The target is a toxin from Mycobacteriales, possibly a single domain of it: MTVSRYTVNITSTARKELAKIVRANAQLGKQLGSAIDALADNPRPHGCKKLQSVEGYRIRVREYRVLYTVSDAAITVQVFRVSKRGAAY

The starting binder is a nanobody, numbered sequentially along its chain: EVQVVESGGGLVQPGGSLRLSCAASGFSSSSYFLRMGWYRQAPGNQHERVAIIRSTGSTYYPDSVKGRFTISRDNAKNTGYLQMNSLKSEDTAVYYCATFRFDASFKIYEYWGQGTQVTVSS

Predicted starting complex, target first:
């Protein structure tokens, strides 16, 4: 049997953004962490939207958006931003 | 020291049930629970995800076990459970518990148990 699970990478920029959130609100950090981890199982979950101005997708967690790219060829998700609503993406 | 210990494996007949337990302890107070899961490996195969429960309470099951297996967790005790019903011979494998945590810098740590054998045979 093979494990069908995407590798989820988080850029240094997104990691720094997540760290600030975790330090300010651990429960919100858990929600964001859970949503990001779930992308490994399904990189295009219900409610995801394709971004218009850059390559990638976004999902929403509370007042935040998680921006990521998906490579089906490499079976990889890369989270590149985590930002509050109203960001230009 | 972090410890992850599975229990509850054994030999069972087809159609039978088993309940696995996963006790986890020794985590730093500066780390946060992300998810835990049950994974299984039969000889010659890679680990297969069997059941996942996340810090939000959301769960995942592959189609091969959906409706037969139920994962649960006692967050206060850092203990997880896998209720396995209607067992089939193809469920025979070593079952591993793994727990994942993150720190304030959002670095993710994996902790794996030693495995417990489940054998479904007449």
């Amino acid at each position: 049997m093979t494990v069908s699970r995407y590798t989820v990478n988080i850029t240094s920029t997104a990691r720094k953004e997540l760290a600030k959130i975790v330090r300010a609100n651990a429960q919100l950090g858990k929600q964001l962490g859970s949503a990001i981890d779930a992308l490994a199982d399904n990189p295009r979950p219900h409610g995801c939207k394709k971004l218009q101005s850059v390559e990638g997708y976004r999902i929403r967690v509370r007042e935040y958006r998680v921006l990521y790219t998906v490579s089906d060829a490499a079976i990889t998700v890369q989270v590149f931003r985590v930002s509050k609503r109203g960001a230009a993406y | 020291e972090v410890q992850v210990v599975e229990s509850g494996g054994g030999l069972v007949q087809p159609g039978g049930s088993l309940r696995l337990s996963c006790a986890a302890s020794g985590f730093s107070s500066s780390s946060y629970f992300l998810r835990m899961g049950w994974y299984r490996q039969a000889p010659g195969n890679q680990h297969e995800r069997v059941a996942i429960i996340r810090s939000t309470g959301s769960t995942y099951y592959p189609d091969s076990v959906k409706g037969r297996f139920t994962i649960s967790r006692d967050n206060a005790k850092n203990t997880g459970y896998l209720q396995m019903n209607s067992l089939k011979s193809e469920d025979t494998a070593v079952y591993y518990c793994a727990t994942f945590r993150f720190d304030a810098s959002f670095k993710i740590y994996e902790y794996w148990g030693q495995g417990t054998q489940v054998t479904v045979s007449s």

All structures and outcomes here are computed predictions, untested by experiment.

Round 1 makes three substitutions in the nanobody: Arg54→Phe in CDR2, and Phe102→Trp and Ala104→Gly in CDR3. Arg54 forms salt bridges with target Asp37 and Asp41, Phe102 rests on target Val22 and Lys30, and Ala104 only grazes the toxin. Does the variant gain or lose affinity against the starting design, our initial reference?

It is predicted to lose a great deal, so the reference stays. No reliable pose emerges. Removing a positive charge from two aspartates is a plausible cause, but the three effects cannot be separated.

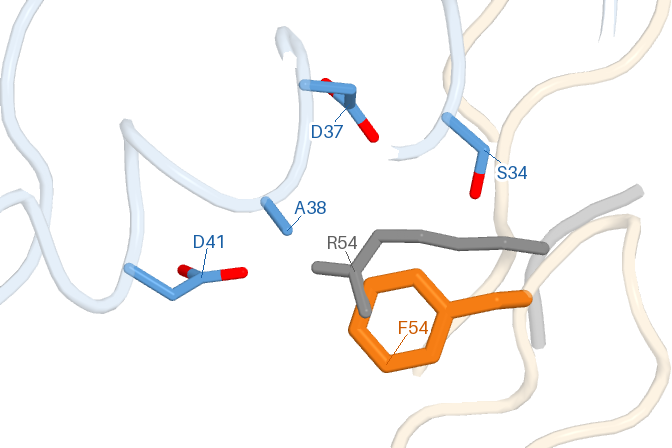
Arg54→Phe is shown with the old side chain gray, the new one orange, and target Ser34, Asp37, Ala38 and Asp41 blue. Only one of the repeated predictions is pictured each time, with dashes for its possible hydrogen bonds; only those that persist from model to model count as bonds in the text.

Round 2 tries Tyr32→His in CDR1, where the tyrosine lies against target Val22, Ala26 and Lys30. What is the net effect on binding?

A predicted gain, and this variant becomes the reference. His32 keeps only the contact with target Lys30, so added packing is not the explanation. The site may prefer a ring without tyrosine's projecting hydroxyl.

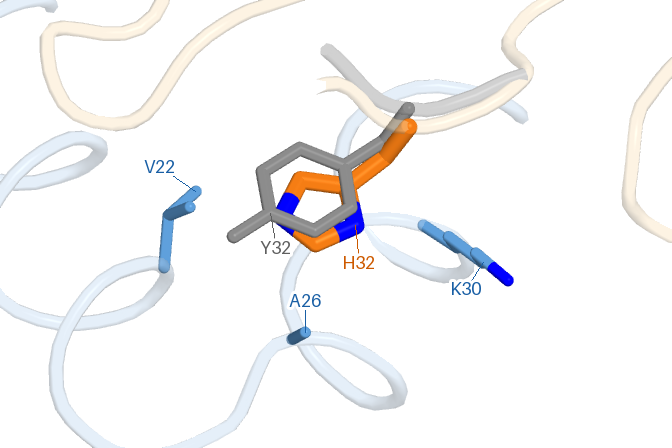
Tyr32→His is shown with target Val22, Ala26 and Lys30.

Round 3 swaps in Arg35→Ser in CDR1 and Tyr60→Asn in CDR2. Arg35 pairs with target Asp37, though close to the like charge of target Arg5, and Tyr60 leans on target Asp41. Would that be an upgrade?

No, a large predicted downgrade, and both are dropped. The model cannot place the binder with confidence. The shorter, neutral side chains probably give up too much at the acidic patch.

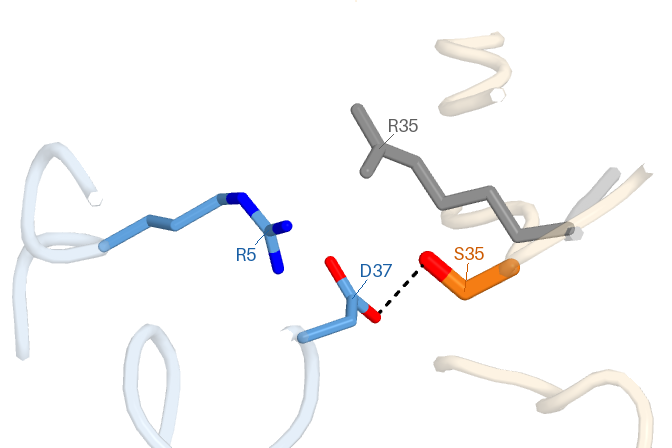
Arg35→Ser is shown with target Arg5 and Asp37.

Round 4 tests Ser105→Glu in CDR3, replacing a serine that hydrogen-bonds to target Arg23. Should this be considered a downgrade?

No, the prediction is essentially a lateral move, and the reference stands. Glu105 makes a salt bridge with target Arg23 and a backbone hydrogen bond with target Arg15, while binder His32 leaves target Lys30. These changes may cancel.

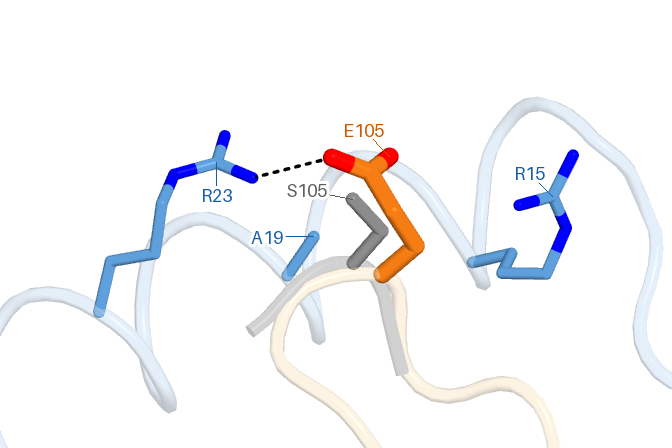
Ser105→Glu is shown with target Arg15, Ala19 and Arg23.

Round 5 combines Thr56→Asp in CDR2 with Phe100→Lys in CDR3. Thr56 touches and hydrogen-bonds to target Ser34, while Phe100 has no lasting contact. Is affinity gained or lost?

Predicted affinity rises, and both join the reference. Asp56 stays against target Ser34, now with a backbone hydrogen bond, and Lys100 sits near the like charge of target Arg5. These contacts do not readily explain the gain, and neither substitution can be credited alone.

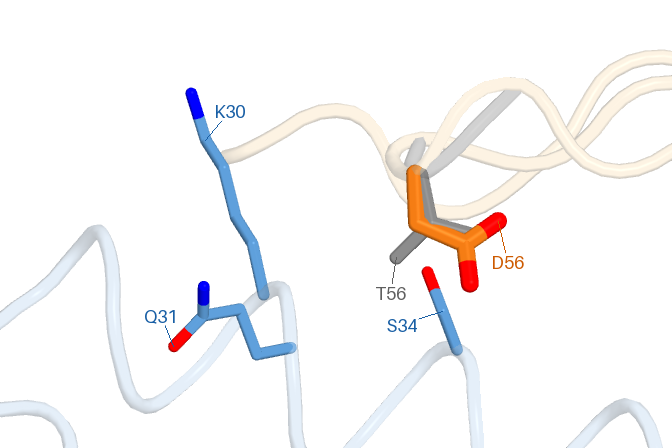
Thr56→Asp is shown with target Lys30, Gln31 and Ser34.

Round 6 makes Arg101→Gly at a CDR3 position with no persistent target contact. What is the net effect?

A large predicted loss in binding, so Arg101 stays. Gly101 also lacks a stable contact. Binder Lys100 gains a salt bridge with target Asp37, but binder Arg54 loses packing there, and binder Ser55 and Asp56 lose contacts with target Ser34. Glycine's flexibility may unsettle the loop and its neighbors.

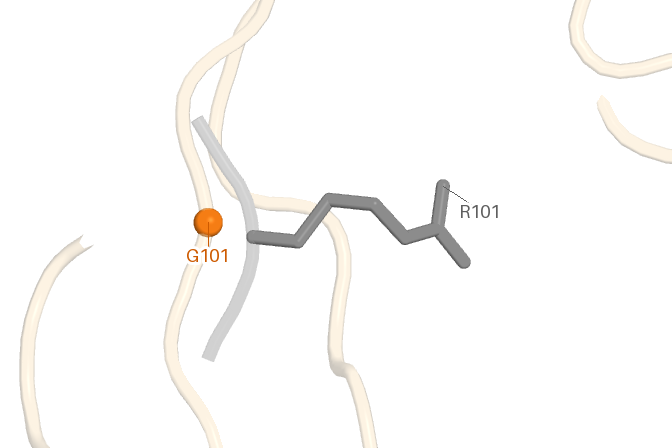
Arg101→Gly is shown, with no target residue close enough to draw.

Round 7 brings His32→Phe, Arg101→His and Ser105→Glu. His32 touches target Lys30, Arg101 has no regular partner on the toxin, and Ser105 hydrogen-bonds to target Arg23. Would these make an upgrade?

Yes, a predicted upgrade, and all three enter the reference. In a shifted pose, Phe32 covers target Val22, Gly29 and Lys30, Glu105 makes a backbone hydrogen bond with target Arg15, and His101 remains unengaged. Binder Arg35 adds a salt bridge with target Asp41, while binder Phe102 leaves target Val22 and Lys30. A nonpolar ring at position 32 may suit that patch, although this round does not isolate it.

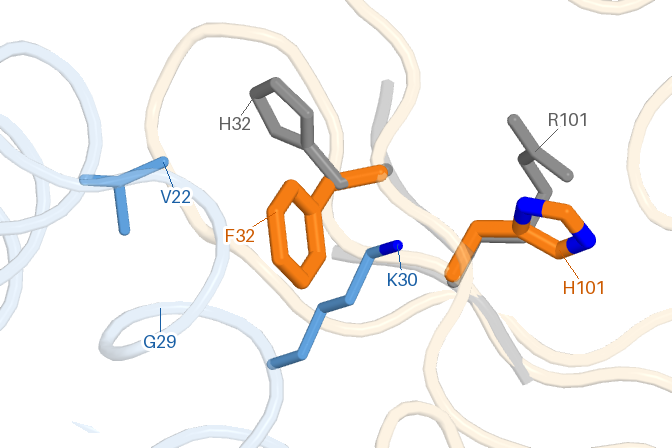
His32→Phe and Arg101→His are shown with target Val22, Gly29 and Lys30, the old binder overlaid on the new pose.

Round 8 pairs Arg35→Lys with Phe106→Asp. Arg35 bridges target Asp37 and Asp41, and Phe106 in CDR3 nestles among target Arg15, Leu18, Ala19 and Val22. Is this a downgrade?

Yes, a severe one in the prediction, and neither is kept. There is no dependable pose to inspect. Burying a carboxylate on a largely nonpolar helix face is likely costly, and lysine may span two aspartates less well than arginine.

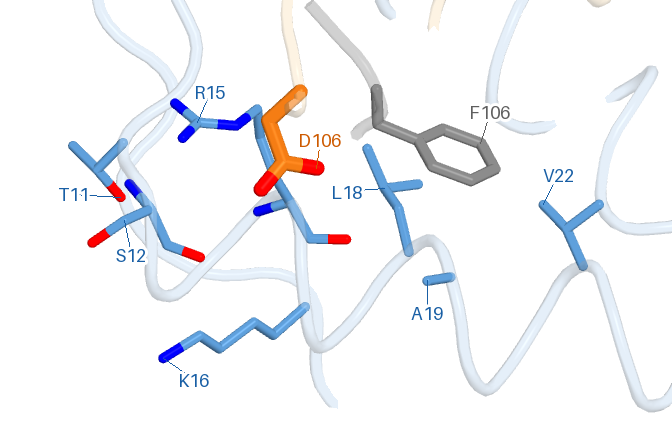
Phe106→Asp is laid onto the earlier pose, with target residues including Arg15, Leu18, Ala19 and Val22.

Round 9 tries Asp56→Glu. The aspartate fits against target Gln31 and Ser34 and hydrogen-bonds to the latter. Does affinity rise or fall?

It is predicted to fall, so Asp56 remains. Glu56 keeps the hydrogen bond but loses the packing, and the pose shifts. With charge unchanged, the extra methylene probably makes the side chain too long for a close fit.

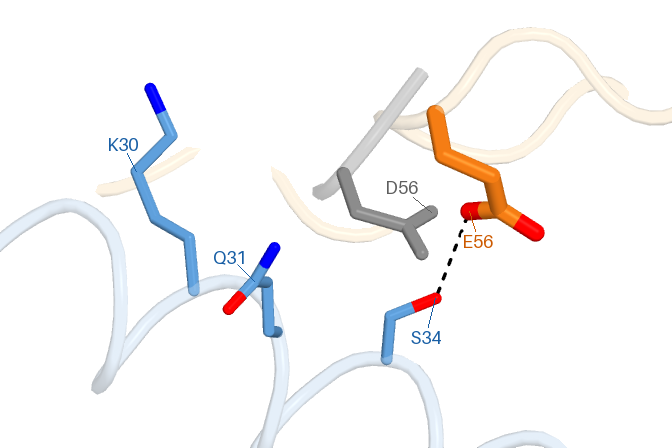
Asp56→Glu is shown with target Lys30, Gln31 and Ser34.

Round 10 makes Asp56→Ala, again beside target Gln31 and Ser34, together with Lys100→Gln. In the current reference, Lys100 forms a salt bridge with target Asp37. What is the net effect on binding?

A large computed loss, and the reference holds. Ala56 merely brushes target Ser34, and Gln100 makes no sustained contact. The pose shifts, and binder Arg35 and framework Arg49 lose their salt bridges with target Asp41. Removing two polar anchors likely loosens the hold on this helix.

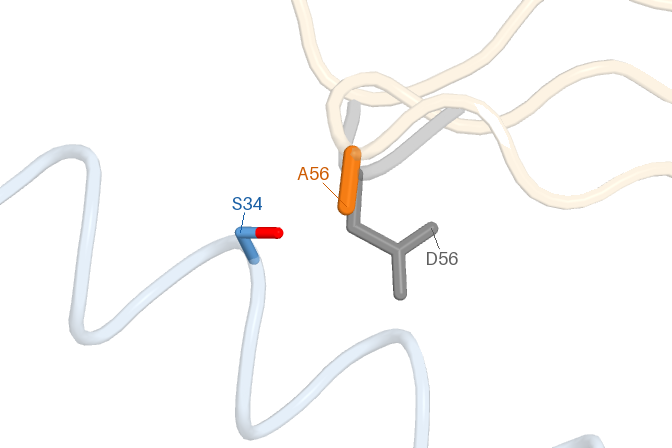
Asp56→Ala is shown with target Ser34, the old binder overlaid on the new pose.

Round 11 swaps in Lys107→Ile and Ile108→Met in CDR3. Lys107 lies along target Arg15, and Ile108 meets target Val8 on a strand. Would that improve binding?

No, it is a predicted downgrade and is set aside. The pose shifts, leaving Ile107 just skimming target Arg15 and Met108 skimming target Ile10. Lysine's reach, isoleucine's branched shape, or both may matter more than general hydrophobicity.

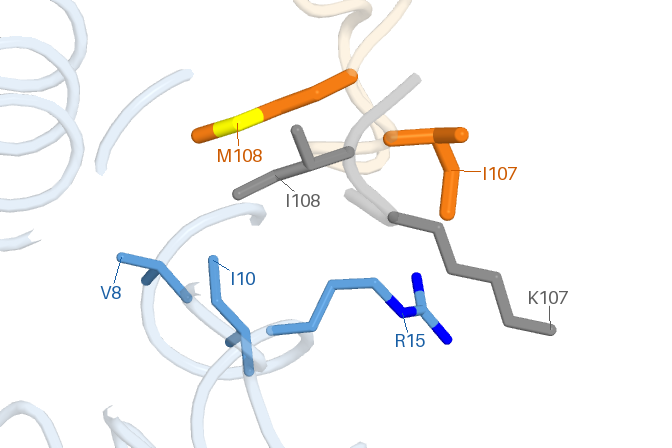
Lys107→Ile and Ile108→Met are shown with target Val8, Ile10 and Arg15.

Round 12 tests Phe32→Tyr, adding a hydroxyl to the ring that covers target Val22, Gly29 and Lys30. Should this count as a downgrade?

Yes, a large predicted one, so Phe32 stays. Tyr32 touches target Ala26 in place of Gly29, the pose moves, and binder Ser55 loses its packing and hydrogen bond with target Lys30. Since histidine also outranks tyrosine in round 2, the hydroxyl seems poorly accommodated.

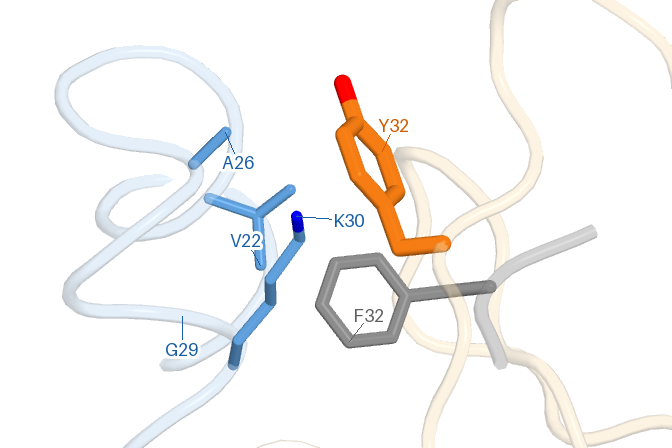
Phe32→Tyr is shown with target Val22, Ala26, Gly29 and Lys30.

Round 13 combines Ser55→Lys, Glu105→Asp and Ile108→Leu. Ser55 in CDR2 hydrogen-bonds to the target backbone at Lys30 and Ser34, Glu105 has its backbone bond with target Arg15, and Ile108 contacts target Val8. Is affinity gained or lost?

Modelled affinity drops sharply, and none is retained. In a shifted pose, all three new residues make only glancing contact. Lysine may be too bulky for serine's place against the helix, though the other substitutions could share the blame.

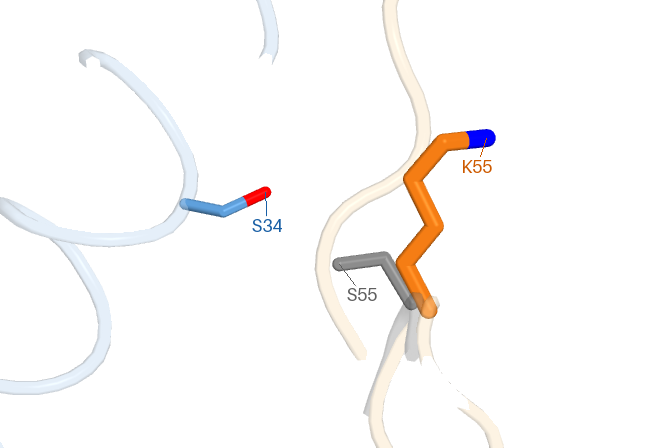
Ser55→Lys is shown with target Ser34, the old binder overlaid on the new pose.

Round 14 makes Lys100→Arg, Glu105→Arg and Phe106→Leu. The old residues respectively engage target Asp37, target Arg15, and the target helix face from Arg15 to Val22. What is the net effect?

A large predicted loss in binding, leaving the reference unchanged. Arg100 preserves the salt bridge, but Arg105 finds no stable partner and Leu106 reaches only target Ala19 and Val22. Reduced nonpolar coverage and a positive charge near the target's arginines could both contribute.

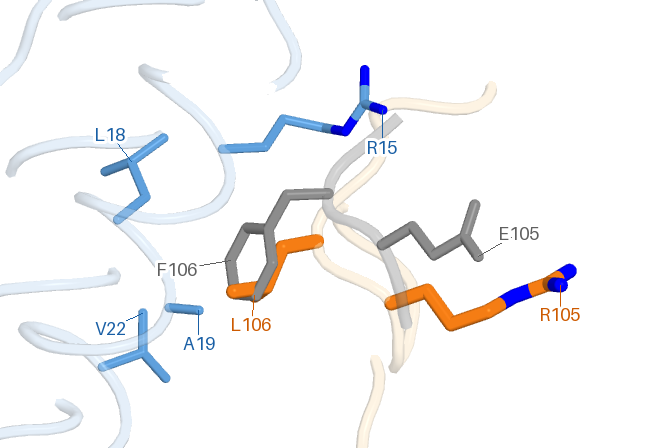
Phe106→Leu and Glu105→Arg are shown with target Arg15, Leu18, Ala19 and Val22.

Round 15 introduces Arg35→Tyr and Glu105→Ala. Arg35 pairs with target Asp37 and Asp41, and Glu105 bonds with target Arg15. Would this be an upgrade?

No, a steep predicted downgrade, and both are discarded. Tyr35 touches target Asp37 but cannot form salt bridges, and Ala105 hardly reaches the toxin. As the pose shifts, binder Arg49 also loses its bridge to target Asp41. Weaker charge pairing is a likely contributor.

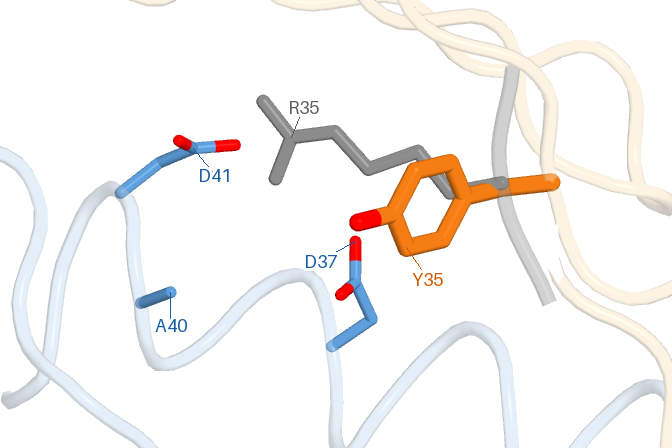
Arg35→Tyr is shown with target Asp37, Ala40 and Asp41.

Round 16 tries Ile108→Val, trimming one carbon from the side chain against target Val8. Is that a downgrade?

Yes, a large one by prediction, so Ile108 stays. Val108 has no consistent target contact, and the pose shifts, parting binder Phe32 from target Gly29 and framework His47 from target Met1. Isoleucine's reach to the strand may help set the whole binder's orientation.

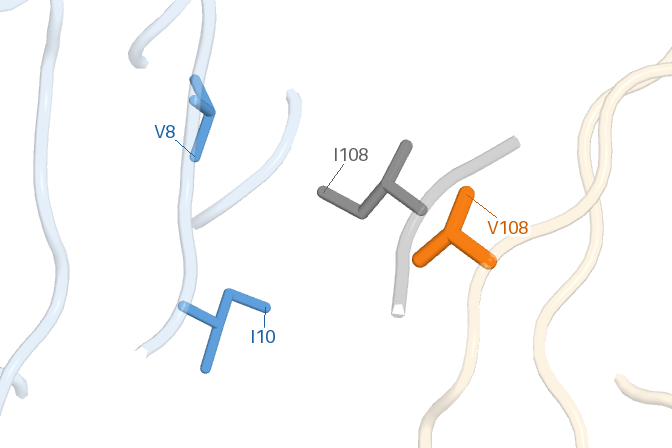
Ile108→Val is shown with target Val8 and Ile10.

Round 17 reverses a CDR3 charge with Glu110→Arg, where the glutamate only grazes target Met1. Does the variant gain or lose affinity?

It is predicted to lose affinity and is not adopted. Arg110 makes no lasting contact, and in the shifted pose binder Arg54 loses packing with target Ser34 and Asp37. The local contacts do not explain why.

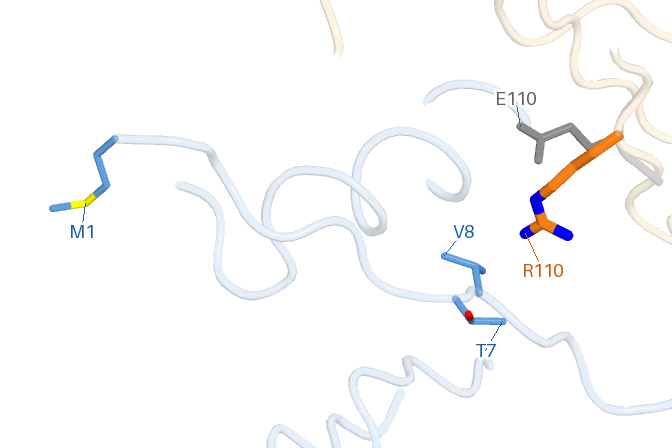
Glu110→Arg is shown with target Met1, Thr7 and Val8.

The best design overall is the reference from round 7, which differs from the start by Tyr32→Phe, Thr56→Asp, Phe100→Lys, Arg101→His and Ser105→Glu. It ranks far above the start in predicted binding, with moderate confidence in its interface.

Its sequence is: EVQVVESGGGLVQPGGSLRLSCAASGFSSSSFFLRMGWYRQAPGNQHERVAIIRSDGSTYYPDSVKGRFTISRDNAKNTGYLQMNSLKSEDTAVYYCATKHFDAEFKIYEYWGQGTQVTVSS

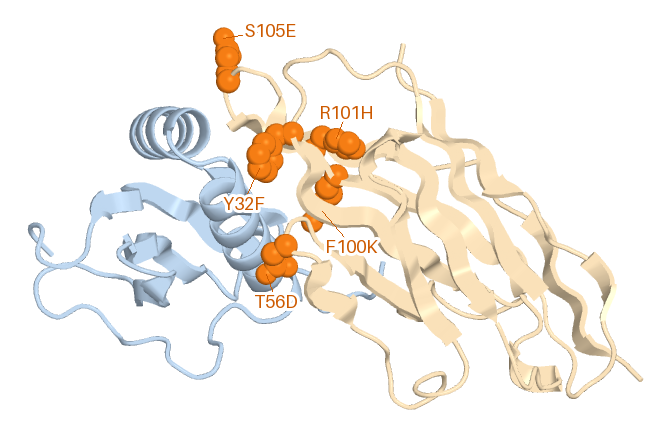
The final complex is shown with the target pale blue, the binder pale orange, and side chains that differ from the start as orange spheres.

The predictions favor a binder that meets target Asp37 and Asp41 with positive charges, here Arg35, Arg49, Arg54 and Lys100. They favor phenylalanines at binder positions 32 and 106 over the nonpolar surface around target Val22, short polar residues at 55 and 56 beside target Ser34, and isoleucine at 108 against target Val8.

Single substitutions argue against binder Tyr32, Glu56, Gly101, Val108 and Arg110, so even one carbon, or a residue away from the contact surface, can matter. Combined substitutions suggest, less specifically, that a design should avoid stripping positive charge from beside the target's aspartates, enlarging binder Ser55, or replacing binder Phe106 with a smaller or charged side chain.